Student: Which surface of the target, an AlpA family phage regulatory protein, does this nanobody cover?

Target: MMNNSQRFLRLHQVKEKTGFKKSWIYQQMRLKKFPAAIRIGSTHVAWLESDIEEWIKQQVSNSSLPEKSRAAVHDRKKYRRAK

Starting binder: EVQLVESGGGLVQPGGSLTLSCAASGFTIEDYILAWYRQAPGKKRELVAYILSPLLIRYMKSVKGRFTISRDNAKNSVYLQMNSLRAEDTAVYYCAAIEPGSGRAYWGQGTLVTVSS

Here is the predicted structure of the unmutated complex.
Amino acid sequence: MMNNSQRFLRLHQVKEKTGFKKSWIYQQMRLKKFPAAIRIGSTHVAWLESDIEEWIKQQVSNSSLPEKSRAAVHDRKKYRRAK
Amino acid sequence: EVQLVESGGGLVQPGGSLTLSCAASGFTIEDYILAWYRQAPGKKRELVAYILSPLLIRYMKSVKGRFTISRDNAKNSVYLQMNSLRAEDTAVYYCAAIEPGSGRAYWGQGTLVTVSS
């Protein structure tokens, strides 16, 4: 009954939500440029909806705008961020 | 030549409405994340809304319920319907098209929206 951000999406739902094709999704996953799927049982995979949504939000927030890229913002931007 | 051109800005009273348009040329918007940003004088540019598909549309908290982003791939355009405008919405509004994965983006030049009595 509680609203819960832990919703899982199967591939066809990811395709519907994003408009991306299967081959693109899997290629980007291999490059670590798309959220990893979570294995469900032995033969199925799913994505956390919140991971997909956060990934899109980051694309919009961290897009490579023409403003200069500061070298290595590196890392900074990355996973830990305390700044 | 690749361009995004915003239009529709202007002066409007509080409570009023404006529709911003952003027309793309030199590329097609179909596979891009489309977004509107705004920047008030002396402030940092902030994300207002973005759309990837009809199932993935998001708004910043302060505009949710008042603004509606939409896209028309056939007209190669993205729109921002702004209702119930407030003085805090005064800013230059920019549209952007962001290529998913690569992070490359095209930006427009901006259109000024002024909300004042």

Tutor: Mainly two helical stretches, around target K17 and from E53 to S63, plus nearby F20 and W24. Numbering is sequential along each chain, not by antibody convention. Every structure and outcome here is predicted; nothing is measured.

Student: Binder L56, in CDR2, rests against target K17 and I56. Is L56D likely to strengthen binding?

Tutor: No, it probably weakens it greatly. No reliable pose emerges; a charged carboxylate presumably suits this greasy contact poorly. The start remains the current lead.

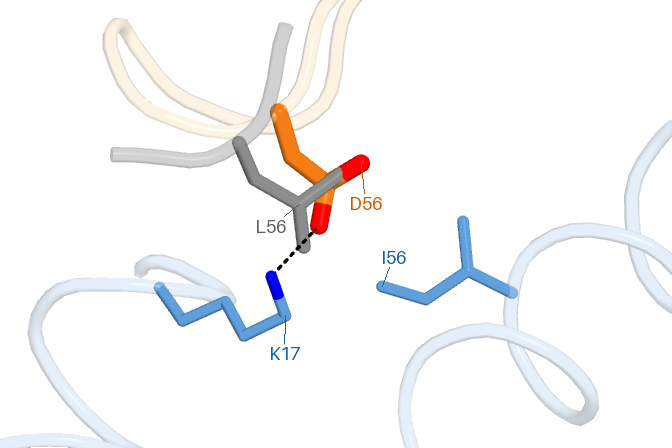
L56D near target K17 and I56, with the old side chain gray, the new orange and target residues blue. Each close-up shows one of several predicted models, with close polar atoms joined by dashes; the discussion ignores those that don't recur across predictions.

Student: The next round pairs L56Y with G101P in CDR3, where glycine's backbone hydrogen-bonds to target Q59. Does that cost any binding?

Tutor: No, it gains predicted binding and becomes the current lead. The pose shifts: Y56 adds target E53 to leucine's contacts, while P101 meets target Q28 and K33. Broader packing or a stiffer loop could be responsible.

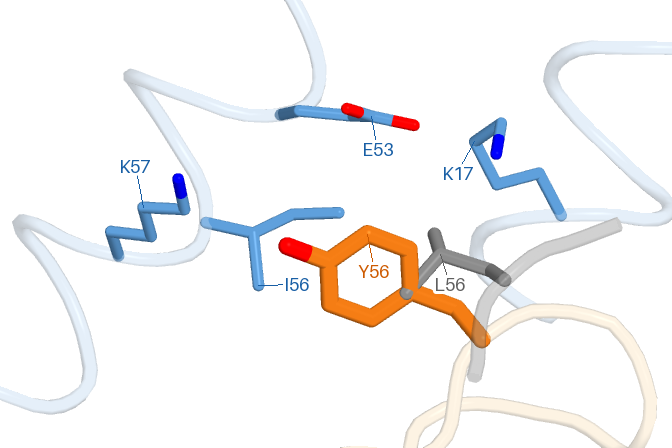
L56Y beside target K17, E53, I56 and K57.

Student: Binder S53 hydrogen-bonds to the backbone of target E16 and K17, near binder Y56's patch. Would S53K with Y56T make a stronger or weaker candidate?

Tutor: Much weaker, it seems, with no dependable pose. Lysine may repel target K17, and threonine may cover too little.

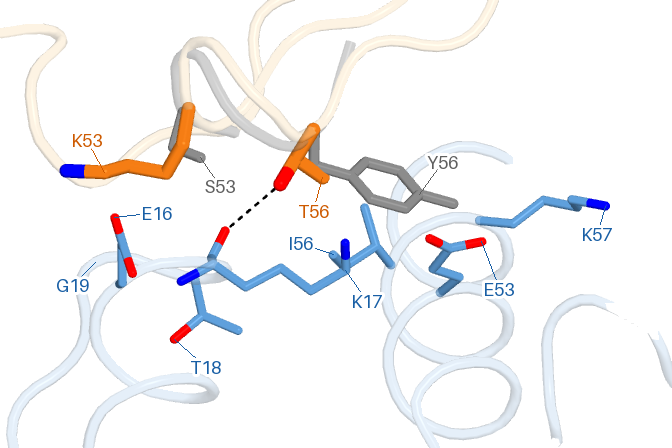
S53K and Y56T amid target E16, K17, E53 and I56.

Student: Binder Y56 covers target K17, E53 and I56; binder Y106 has no steady partner. Does binding get worse or better with Y56G plus Y106T?

Tutor: Far worse, most likely. The pose moves, G56 only grazes target K17, and T106 remains unengaged. Losing the ring at 56 is a plausible cause, though not isolated.

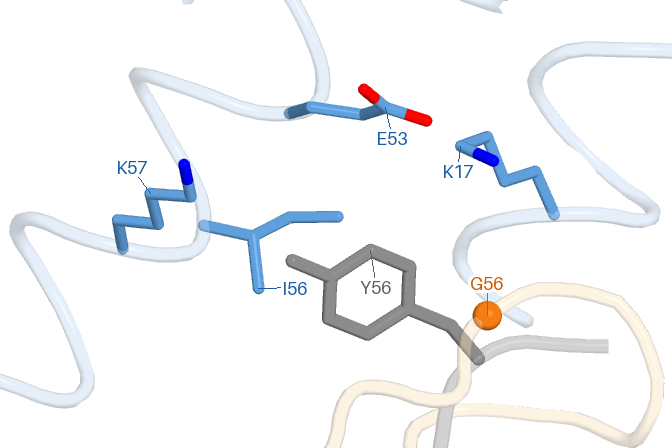
Y56G beside target K17, E53, I56 and K57.

Student: Binder L52 nestles against target T18 and I56; binder A105 makes no lasting contact. Characterise the effect of L52F with A105S.

Tutor: Strongly unfavourable: predicted binding suffers, and no trustworthy pose forms. Phenylalanine may overfill the space, though A105S could contribute.

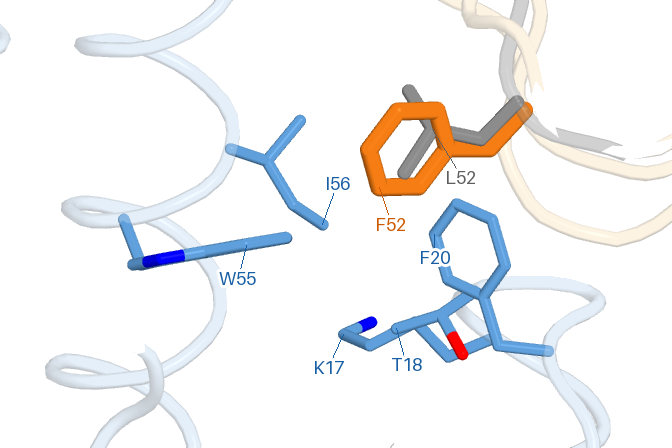
L52F among target T18, F20, W55 and I56.

Student: Binder D31, in CDR1, lies against target F20, and binder Y56 still covers its patch. Does D31G with Y56F help or hurt?

Tutor: It is predicted to help, and both join the current lead. F56 keeps tyrosine's contacts, G31 hardly reaches target F20, and binder L52 and L55 gain packing on target F20 and K17 respectively. Shedding either polar group may make burial easier.

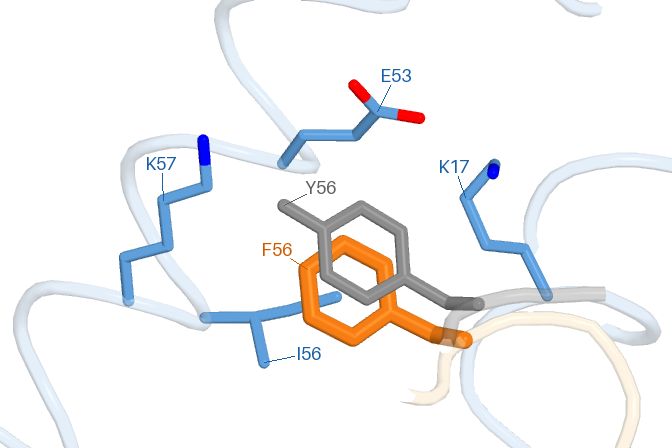
Y56F beside target K17, E53, I56 and K57.

Student: Binder R58 forms a salt bridge with target E53. Is R58H likely to strengthen binding?

Tutor: No, it probably weakens it sharply. H58 finds no steady partner, presumably being too short and too rarely charged to replace arginine.

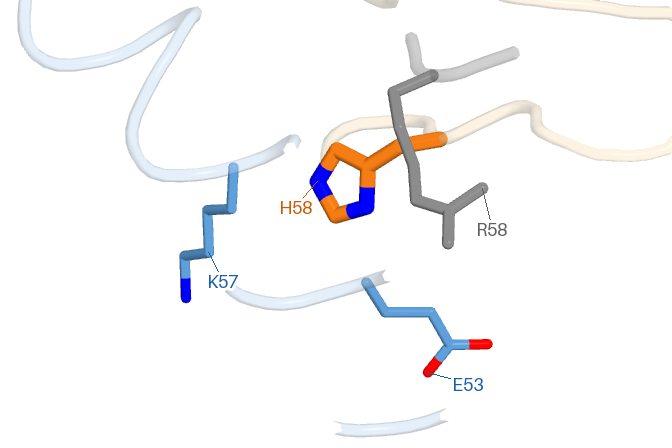
R58H near target E53 and K57.

Student: Binder G103, in CDR3, hydrogen-bonds through its backbone to target S64. Does G103S cost us anything?

Tutor: No, it gains binding in the predictions and enters the current lead. S103 hydrogen-bonds to target Q59's backbone and side chain, and packs against Q59, N62 and S63. A small hydroxyl seems to suit this polar helix end.

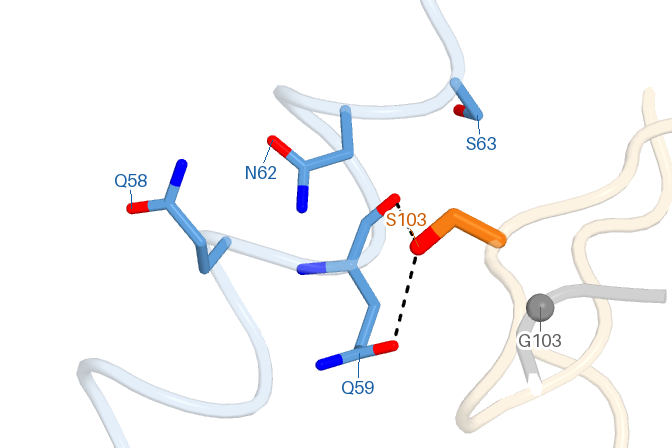
G103S beside target Q58, Q59, N62 and S63.

Student: Binder Y50 leans on target V60, and binder L55 on target E16 and K17. Would Y50T with L55W be stronger or weaker?

Tutor: Much weaker, it seems. T50 scarcely reaches V60, W55 keeps leucine's partners, and binder F56 loses a contact with target K57. Thinner packing or tryptophan's bulk could explain it.

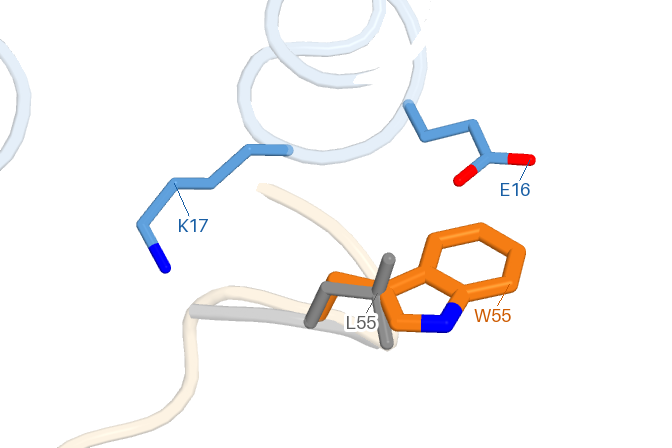
L55W beside target E16 and K17.

Student: Binder L52 touches target T18, F20 and I56; binder P101 touches target W24, Q28 and K33. Is binding worse or better with L52I plus P101S?

Tutor: Worse, most likely. I52 keeps the same partners and S101 adds hydrogen bonds to target Q28, K33 and Q59, but binder P100's packing and S103's bonds to Q59 disappear. Proline may hold the loop in shape.

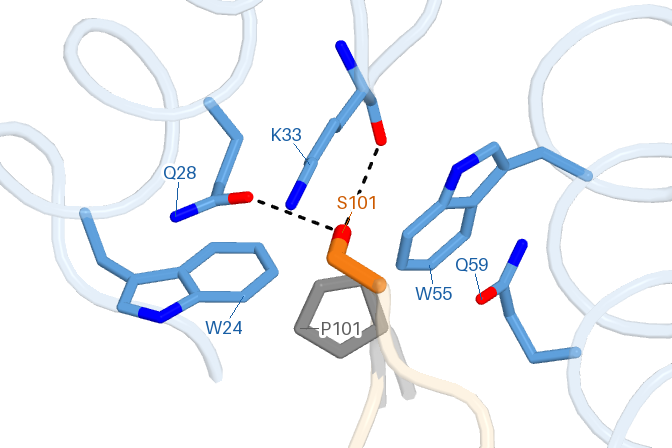
P101S among target W24, Q28, K33 and Q59.

Student: Binder Y50 contacts target V60, and binder Y106 now meets target K83. Characterise Y50L with Y106W.

Tutor: Unfavourable: modelled binding suffers. L50 still meets V60, but W106 only brushes target P66 and S69 in a shifted pose. Either tyrosine may help seat the binder.

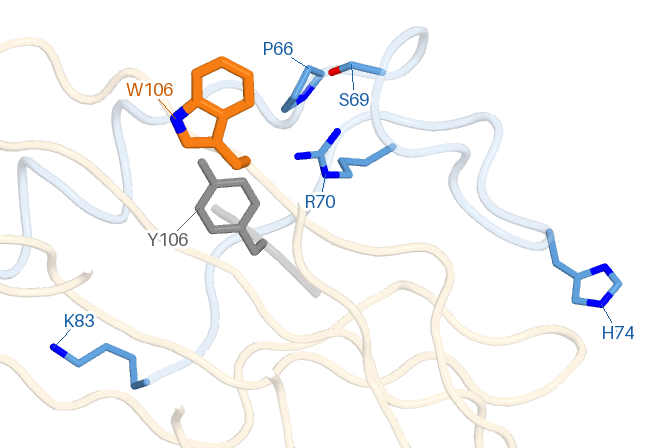
Y106W near target P66, S69 and K83.

Student: Binder S53 hydrogen-bonds to target K17's backbone. Does S53T help or hurt?

Tutor: Neither, by prediction, so the current lead stays. T53 keeps that bond and adds packing on target K17 and T18; the shared hydroxyl is probably what matters.

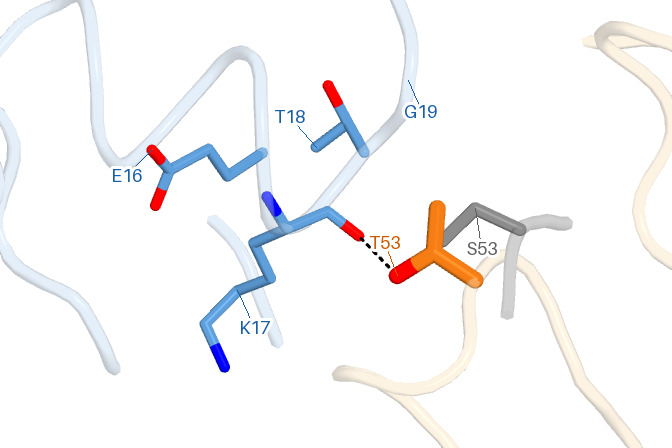
S53T beside target E16, K17, T18 and G19.

Student: Binder R104 has no stable contact. Is R104G, together with S53T, likely to strengthen binding?

Tutor: No, it probably weakens it. G104 skims target P66 and K68, the pose shifts, and binder S103 loses its bond to target Q59's backbone. Since S53T alone seems neutral, R104G is implicated, perhaps by loosening CDR3.

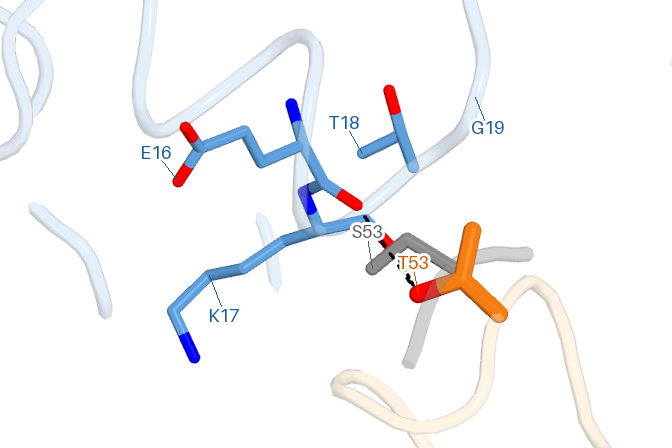
S53T near target E16, K17, T18 and G19.

Student: Binder S103 engages target Q59, N62 and S63. Does S103T with R104G cost any binding?

Tutor: Yes, some predicted binding is lost. In an altered pose, T103 leaves those partners, and both new residues merely graze the region around target P66. Threonine's methyl may fit poorly, but R104G could suffice.

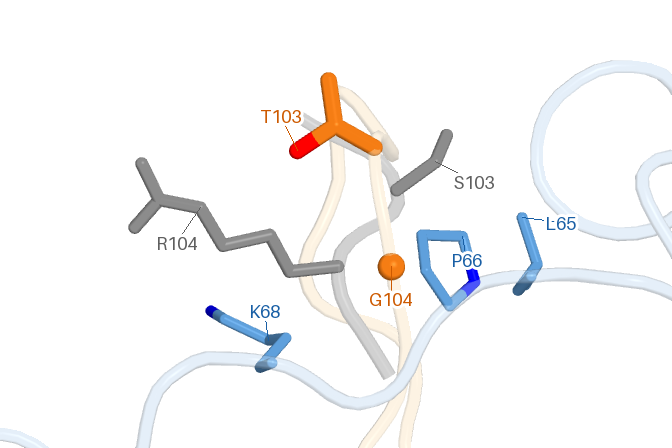
S103T and R104G near target L65, P66 and K68, with the old binder laid onto the new pose.

Student: Binder G31 lightly touches target F20, while binder S103 bonds to target Q59. Would G31Q with S103L be stronger or weaker?

Tutor: Far weaker, it seems. The pose moves, and Q31 makes only glancing contacts. L103 lies against target Q59 and N62 without serine's hydrogen bonds, which may be part of the cost.

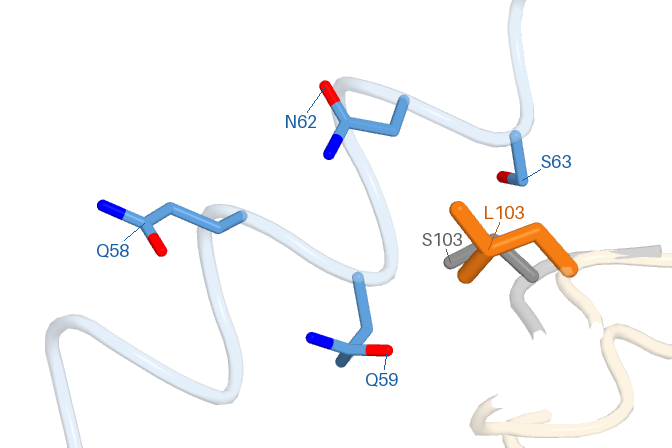
S103L beside target Q58, Q59, N62 and S63.

Student: Binder Y32 just brushes target K83, and binder S53 bonds to target K17. Is binding worse or better with Y32K plus S53T?

Tutor: Most likely neither, and the pair is not kept. K32 has no steady partner and T53 preserves the bond, so little of importance appears to change.

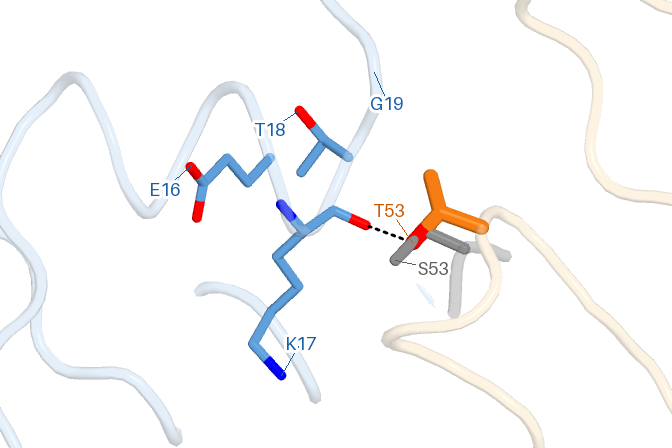
S53T with target E16, K17, T18 and G19.

Student: Binder S102 makes only faint contact with target Q59. Characterise S102G.

Tutor: Very unfavourable: computed binding suffers badly. G102 touches Q59 just as faintly, so its contacts don't explain this. Extra loop flexibility is one possibility.

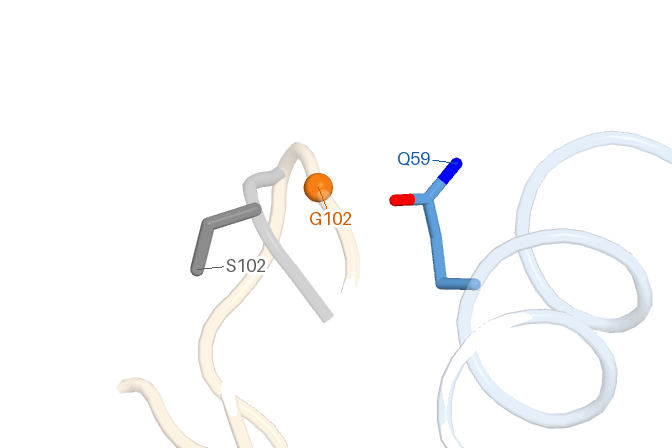
S102G beside target Q59.

Student: Binder S53 bonds to target K17, and binder L55 lies over target E16 and K17. Does S53Y with L55W help or hurt?

Tutor: It is expected to hurt greatly. The pose shifts, Y53 loses the backbone bond, and W55 retains only target K17. Large rings probably cannot sit as closely here.

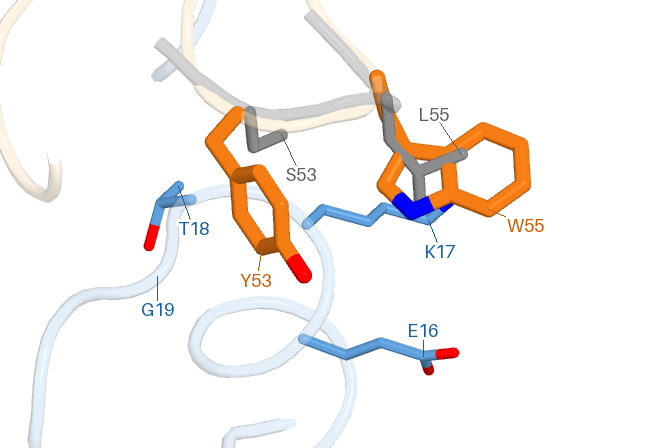
S53Y and L55W beside target E16, K17, T18 and G19.

Student: Binder P101 sits against target W24, Q28 and K33. Is P101H likely to strengthen binding?

Tutor: No, it probably weakens it severely. H101 hydrogen-bonds to target Q28 and Q59, yet the pose moves and binder L55, F56 and P100 each lose packing. As with serine, new bonds seem a poor trade for proline's rigidity.

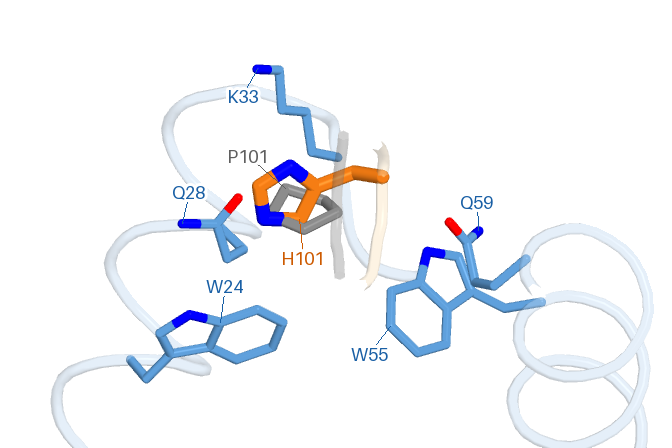
P101H among target W24, Q28, K33 and Q59.

Student: Which design ranks highest overall?

Tutor: The one carrying D31G, L56F, G101P and G103S, predicted to bind far better than the start: EVQLVESGGGLVQPGGSLTLSCAASGFTIEGYILAWYRQAPGKKRELVAYILSPLFIRYMKSVKGRFTISRDNAKNSVYLQMNSLRAEDTAVYYCAAIEPPSSRAYWGQGTLVTVSS

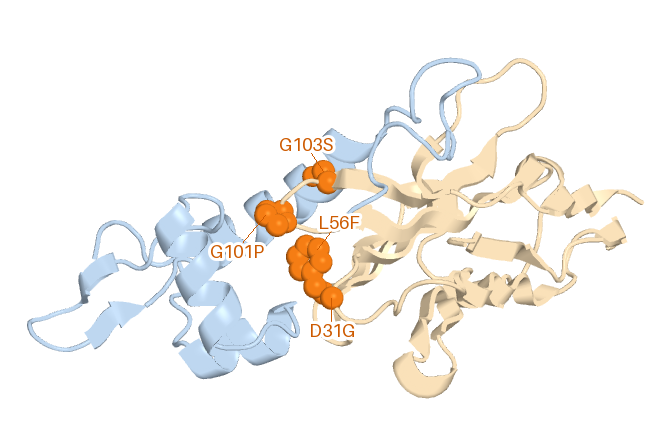
The final complex, target pale blue and binder pale orange, with side chains differing from the start as orange spheres.

Student: What does this target want from a binder?

Tutor: The predictions favour hydrophobic packing edged with well-placed polar contacts. In CDR2, that means an aromatic ring at 56 over target K17, E53 and I56, leucines at 52 and 55, and tyrosine at 50, which joins binder I33, L47 and I98 around target V60. They also favour serine or threonine at 53 for target K17's backbone, and arginine at 58 for target E53.

In CDR3, they favour proline at 101 against target W24, Q28 and K33, alongside binder P100 on target F20, and serine at 103 for target Q59. They disfavour aspartate at 56, histidine at 58 and glycine at 102. Paired mutations also argue, less directly, against small residues at 56, glycine at 104, and extra bulk at 52, 53, 55 or 103.